User: The target is a bacterial DUF1508 domain-containing protein.

Target sequence: MGKFIIKATKTGFTFSLKAGNGEVIATGGEVYNTLANAKNGIASVAKNAPVANLEDQTIEGFQTETNPKFEIYKDKSGEFRFRLKARNGEIIAASEGYVKKDSCKKGIASVRKNAVDAPVIEPEPEK

Starting antibody Fv, numbered sequentially along each chain: VH: QVQLVQSGAEVKKPGASVKVSCKAFGYNFLDGNMHWVRQAPGQGLEWVGWIDPDDGATNYAQKFQGRVTMTRDTSISTAYMELSRLRSDDTAVYYCARHGGFHAELGIWGQGTMVTVSS VL: DIQMTQSPSSVSASVGDRVTIACRASESIDEFLNWYQQRPGKAPQLLIYAISRLASGVPSRFSGSGSGTDFTLTINSLQPEDFATYYCQQGFSEVFTFGGGTKLEIK

Advisor: All structures and binding outcomes here are computer predictions, not measurements.

User: What happens with VH Asp31Ser plus VL Ser93Phe?

Advisor: VH Asp31 forms a salt bridge with target Lys7, and VL Ser93 grazes target Asn21. The variant is a far poorer predicted binder, with no reliable placement on the target. Lost charge pairing or added bulk could be responsible.

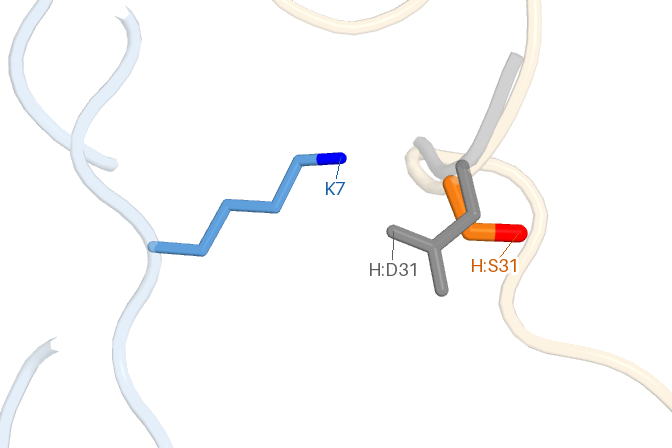
VH Asp31Ser overlaid on the starting pose by target Lys7, with the old side chain gray, the new orange and the target blue. Only one of the repeated predictions is pictured each time, with dashes for its possible hydrogen bonds; the text goes by what most predictions agree on, which may be fewer bonds.

User: And VL Ser93Asn with VL Glu94Thr?

Advisor: VL Ser93 skims target Asn21, while VL Glu94 rests against target Gly20. The modelled interface deteriorates sharply. No dependable complex emerges, so contacts cannot show which change matters.

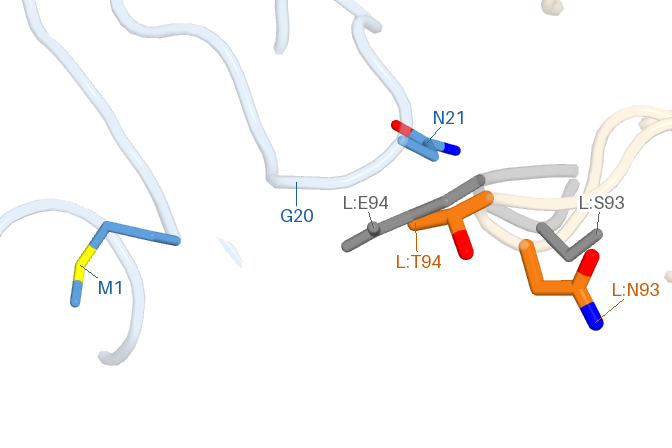
VL Ser93Asn and Glu94Thr near target Met1, Gly20 and Asn21.

User: What about VH Gly32Ser with VH Ala104Gly?

Advisor: VH Gly32 has no lasting target contact, and the VH Ala104 backbone hydrogen-bonds to target Glu23. This pair comes out far behind the start in the prediction, and its binding position is uncertain. Removing or adding glycine alters backbone freedom, so either loop might change shape.

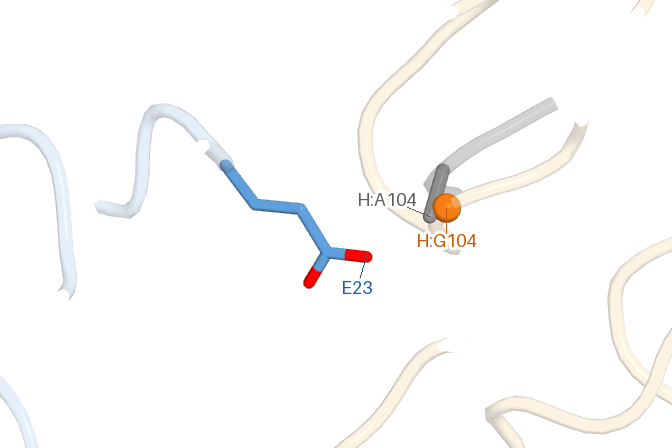
VH Ala104Gly beside target Glu23.

User: How do VH Leu30Thr and VH Asp54Asn fare together?

Advisor: The VH Leu30 backbone hydrogen-bonds to target Lys7. VH Asp54 touches target Ile5 and forms salt bridges with target Lys7 and Lys18. The predicted effect is positive, making this the current lead. VH Thr30 keeps the backbone bond and adds a side-chain hydrogen bond to the same lysine, while VH Asn54 retains only the packing. The new hydroxyl may help, as may less crowding of negative charge in CDR-H2, but neither change is tested alone.

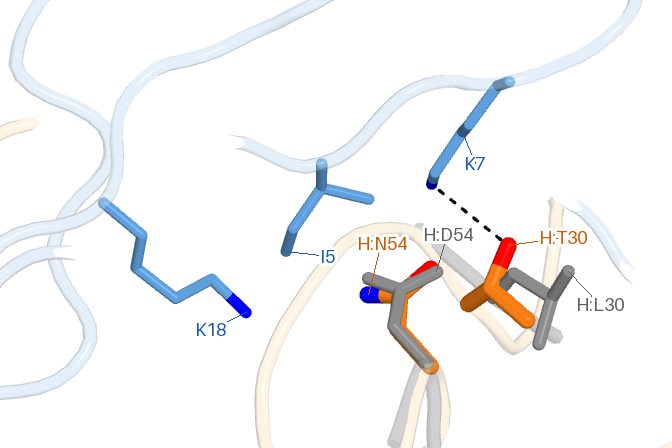
VH Leu30Thr and Asp54Asn with target Ile5, Lys7 and Lys18.

User: On that lead, what does VL Gly91Arg do?

Advisor: The glycine's backbone hydrogen-bonds to target Asn21. Predicted binding is about the same, so the change is not kept. Arginine preserves that bond and forms a salt bridge with target Glu23. CDR-H3 gains packing, but VH His99, Phe102 and His103 lose hydrogen bonds to that glutamate, perhaps cancelling the gains.

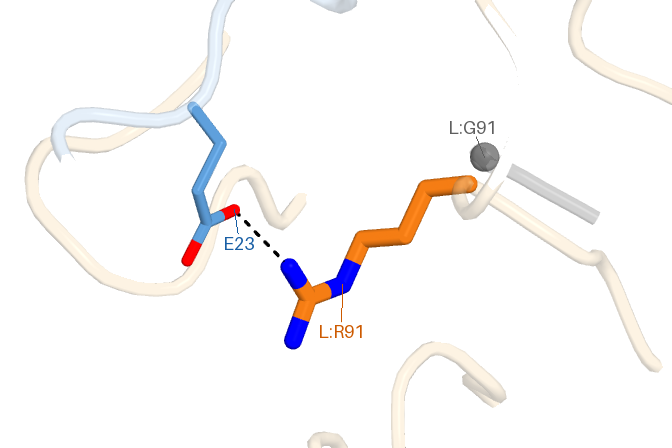
VL Gly91Arg next to target Glu23.

User: And VL Arg53Leu?

Advisor: The arginine pairs with the charge of target Glu79. The variant comes out level in the prediction, and the current lead stays. Leucine lies against target Val99 and Lys100, while VH Phe102 loses its backbone bond to target Glu23. Nonpolar contact may make up for the salt bridge.

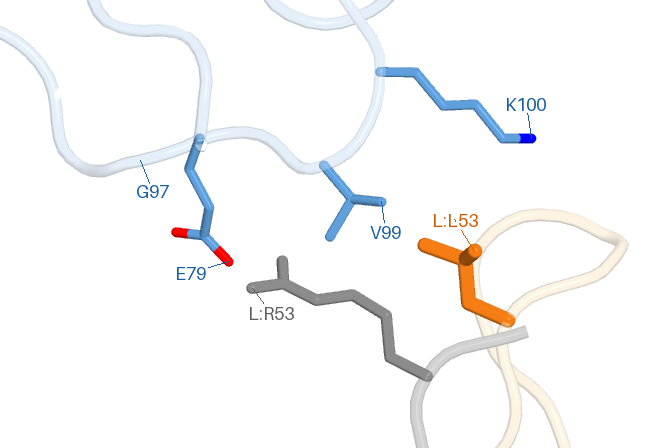
VL Arg53Leu among target Glu79, Gly97, Val99 and Lys100.

User: What about VH Thr30Phe with VL Glu31Asp?

Advisor: VH Thr30 hydrogen-bonds to target Lys7 through backbone and side chain; VL Glu31 touches and hydrogen-bonds to target Ser103. The predicted effect is neutral, and neither is adopted. Phenylalanine keeps the backbone bond and the shorter aspartate still reaches the serine, which may be enough.

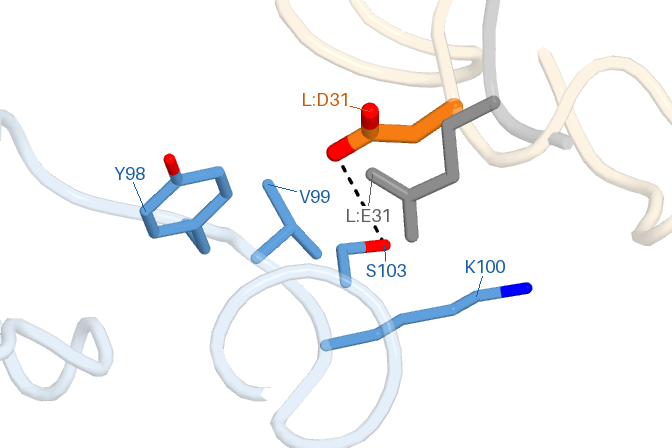
VL Glu31Asp with target Tyr98, Val99, Lys100 and Ser103.

User: What comes of VH Gly101Leu?

Advisor: This CDR-H3 glycine only brushes target Glu23. The variant is predicted to bind more tightly and becomes the current lead. Leucine nestles against target Val24, and their backbones share a hydrogen bond. That pairing of nonpolar side chains and main chains seems to outweigh the bonds that VH His99, Phe102 and His103 lose to target Glu23.

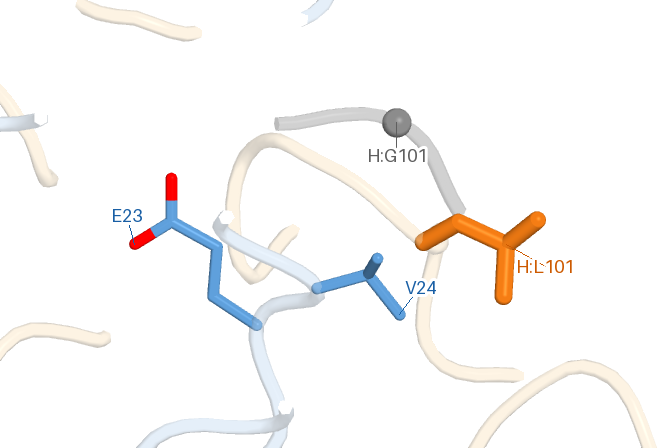
VH Gly101Leu beside target Glu23 and Val24.

User: And VL Glu94Thr by itself?

Advisor: In the current lead, the glutamate contacts target Gly20 and hydrogen-bonds to the backbone of target Met1. Predicted binding hardly shifts, so glutamate stays. Threonine holds only the glycine contact, suggesting the bond is dispensable. This casts suspicion on VL Ser93Asn in the earlier pair, though the background differs.

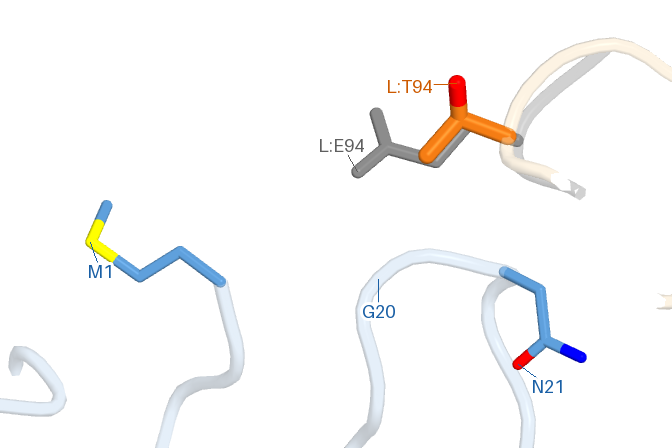
VL Glu94Thr near target Met1, Gly20 and Asn21.

User: How about VH His99Tyr with VL Phe92Asn?

Advisor: VH His99 sits against target Gly22, and VL Phe92 lightly touches target Asn21. The variant is predicted to bind more weakly and is set aside. Tyrosine contacts target Gly22 and Glu23 and hydrogen-bonds to the backbones of target Asn21 and Glu23, while VL Asn92 remains marginal. These contacts do not explain the decline, which could stem from either change.

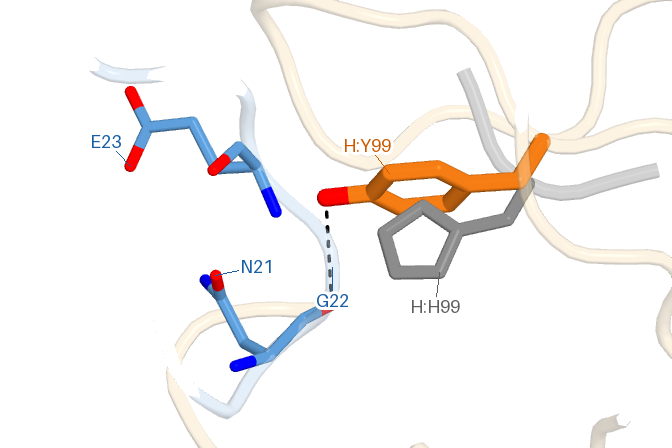
VH His99Tyr with target Asn21, Gly22 and Glu23.

User: What does VH Asp52Pro do?

Advisor: The aspartate forms salt bridges with target Lys3 and Lys18. The predicted effect is strongly negative, leaving no credible bound arrangement, and the current lead stands. Proline cannot pair with the lysines and may also distort CDR-H2.

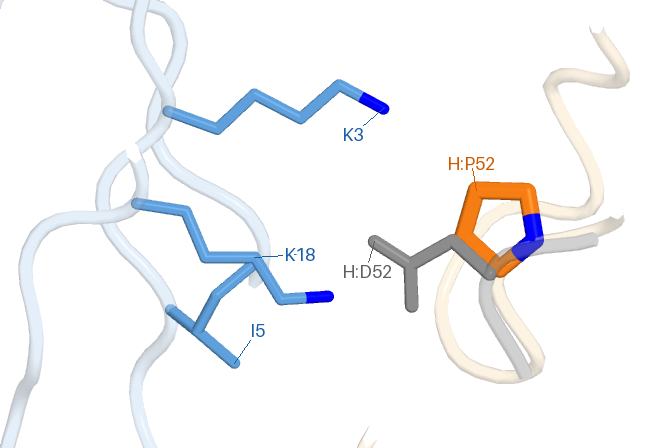
VH Asp52Pro near target Lys3, Ile5 and Lys18.

User: And VL Phe32Tyr?

Advisor: The phenylalanine leans on target Glu23. The prediction is essentially a tie, so the change is not carried forward. Tyrosine keeps the contact and adds a hydrogen bond to that glutamate, which may merely replace one with water.

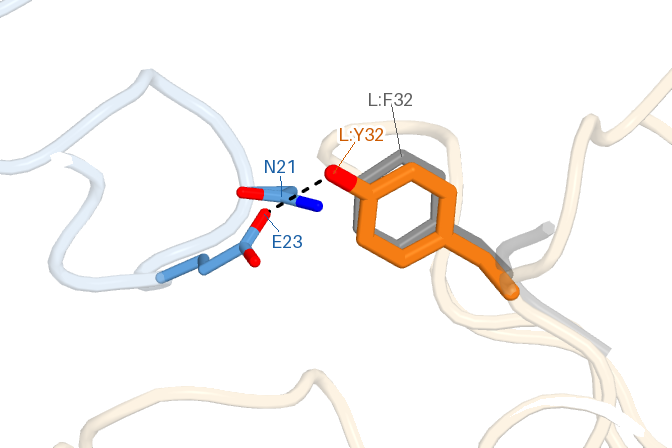
VL Phe32Tyr beside target Asn21 and Glu23.

User: What happens with VH His99Gln?

Advisor: The histidine rests on target Gly22. The modelled interface improves greatly, and this becomes the current lead. Glutamine keeps that contact and hydrogen-bonds to the backbone of target Asn21. Tyrosine reaches that backbone too, so glutamine's slimmer, flexible shape may also matter, although the tyrosine variant's second change clouds the comparison.

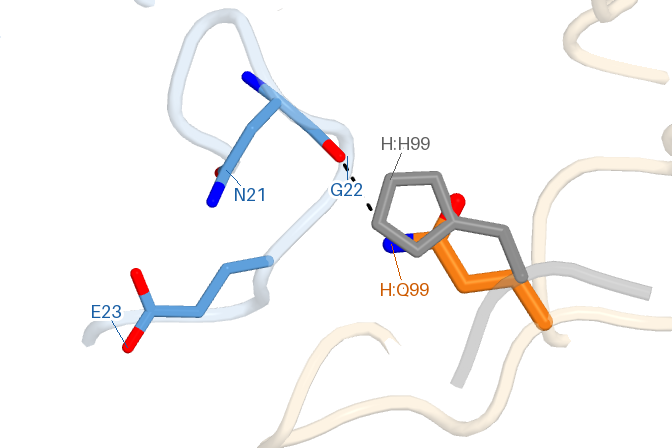
VH His99Gln with target Asn21, Gly22 and Glu23.

User: What about VL Ser52Ile?

Advisor: The serine makes no persistent target contact. Predicted binding is little changed, and serine stays. Isoleucine reaches target Val99, but the contact may be too peripheral to count.

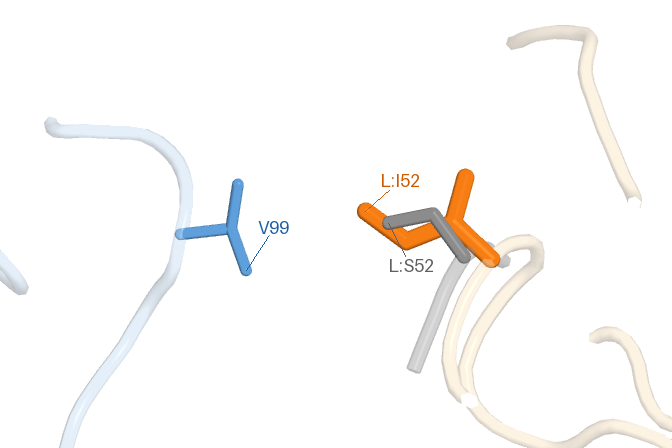
VL Ser52Ile next to target Val99.

User: And VH Thr30Phe alone?

Advisor: Threonine's backbone and hydroxyl both hydrogen-bond to target Lys7. The variant is a comparable predicted binder and does not replace the current lead. Phenylalanine gives up those bonds and lies against target Glu124. VH Thr74 also gains packing there, as does VH Asp55 against target Lys3, plausibly an even trade.

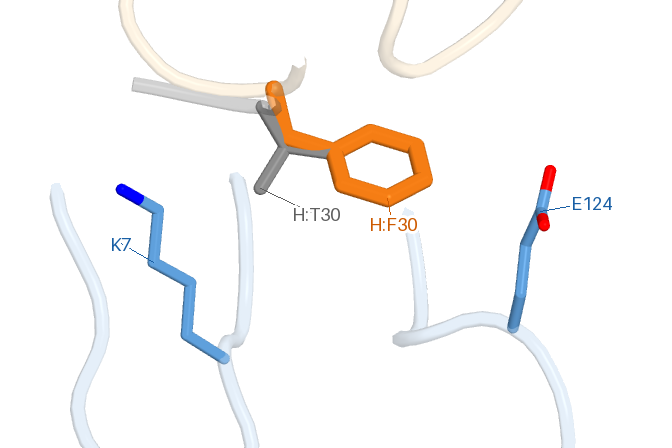
VH Thr30Phe with target Lys7 and Glu124.

User: How does VL Arg53Glu fare?

Advisor: The arginine forms a salt bridge with target Glu79 and hydrogen-bonds to the backbone of target Gly97. The predicted effect is negligible, so arginine remains. Glutamate touches target Val99 instead. With leucine also tolerated, the salt bridge appears optional.

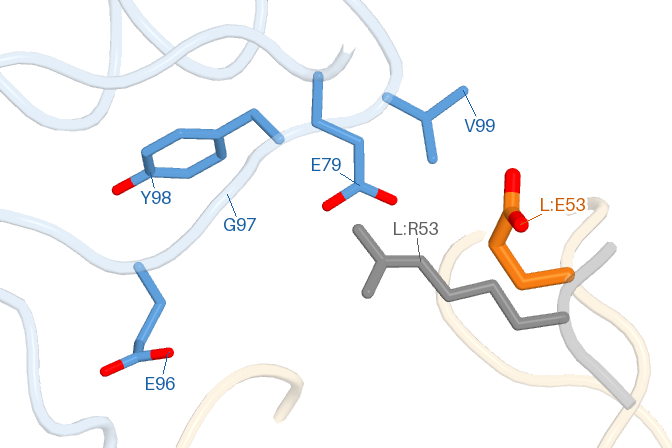
VL Arg53Glu among target Glu79, Glu96, Gly97, Tyr98 and Val99.

User: Which design is best overall?

Advisor: The one carrying VH Leu30Thr, Asp54Asn, His99Gln and Gly101Leu, with VL unchanged, which is a far better predicted binder than the start.

Its sequence: VH: QVQLVQSGAEVKKPGASVKVSCKAFGYNFTDGNMHWVRQAPGQGLEWVGWIDPNDGATNYAQKFQGRVTMTRDTSISTAYMELSRLRSDDTAVYYCARQGLFHAELGIWGQGTMVTVSS VL: DIQMTQSPSSVSASVGDRVTIACRASESIDEFLNWYQQRPGKAPQLLIYAISRLASGVPSRFSGSGSGTDFTLTINSLQPEDFATYYCQQGFSEVFTFGGGTKLEIK

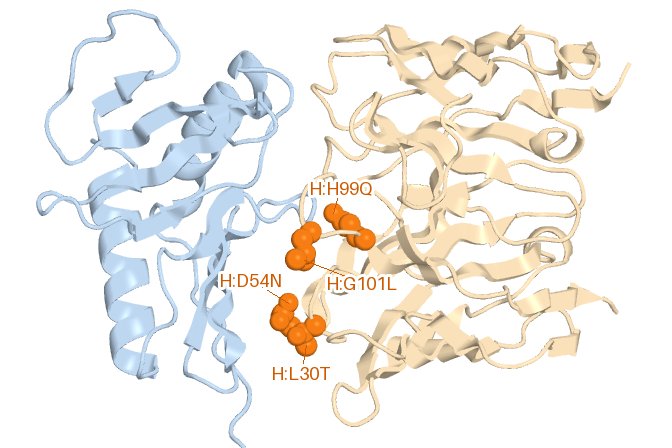
The whole final complex, with the target pale blue, the binder pale orange and side chains that differ from the start as orange spheres.

User: What does this target want from a binder?

Advisor: The predictions favor a CDR-H3 fitted to the target loop from Asn21 to Val24: a slender polar glutamine at VH 99 to bond with its backbone, and a nonpolar leucine at VH 101 joining VH Phe102 against the valine. They also favor an acid at VH 52 facing target Lys3 and Lys18, and possibly at VH 31 facing target Lys7. Not every salt bridge is needed, since neutral VH Asn54, together with Thr30, is preferred to the starting pair.

VH 30 and VL 31, 32, 52, 53, 91 and 94 tolerate the replacements tried, but new contacts there bring no clear predicted gain. The predictions argue against proline at VH 52 and against combining VH Tyr99 with VL Asn92. They also suggest caution in replacing VL Ser93 or VH Asp31, Gly32 and Ala104, though that evidence comes only from paired changes.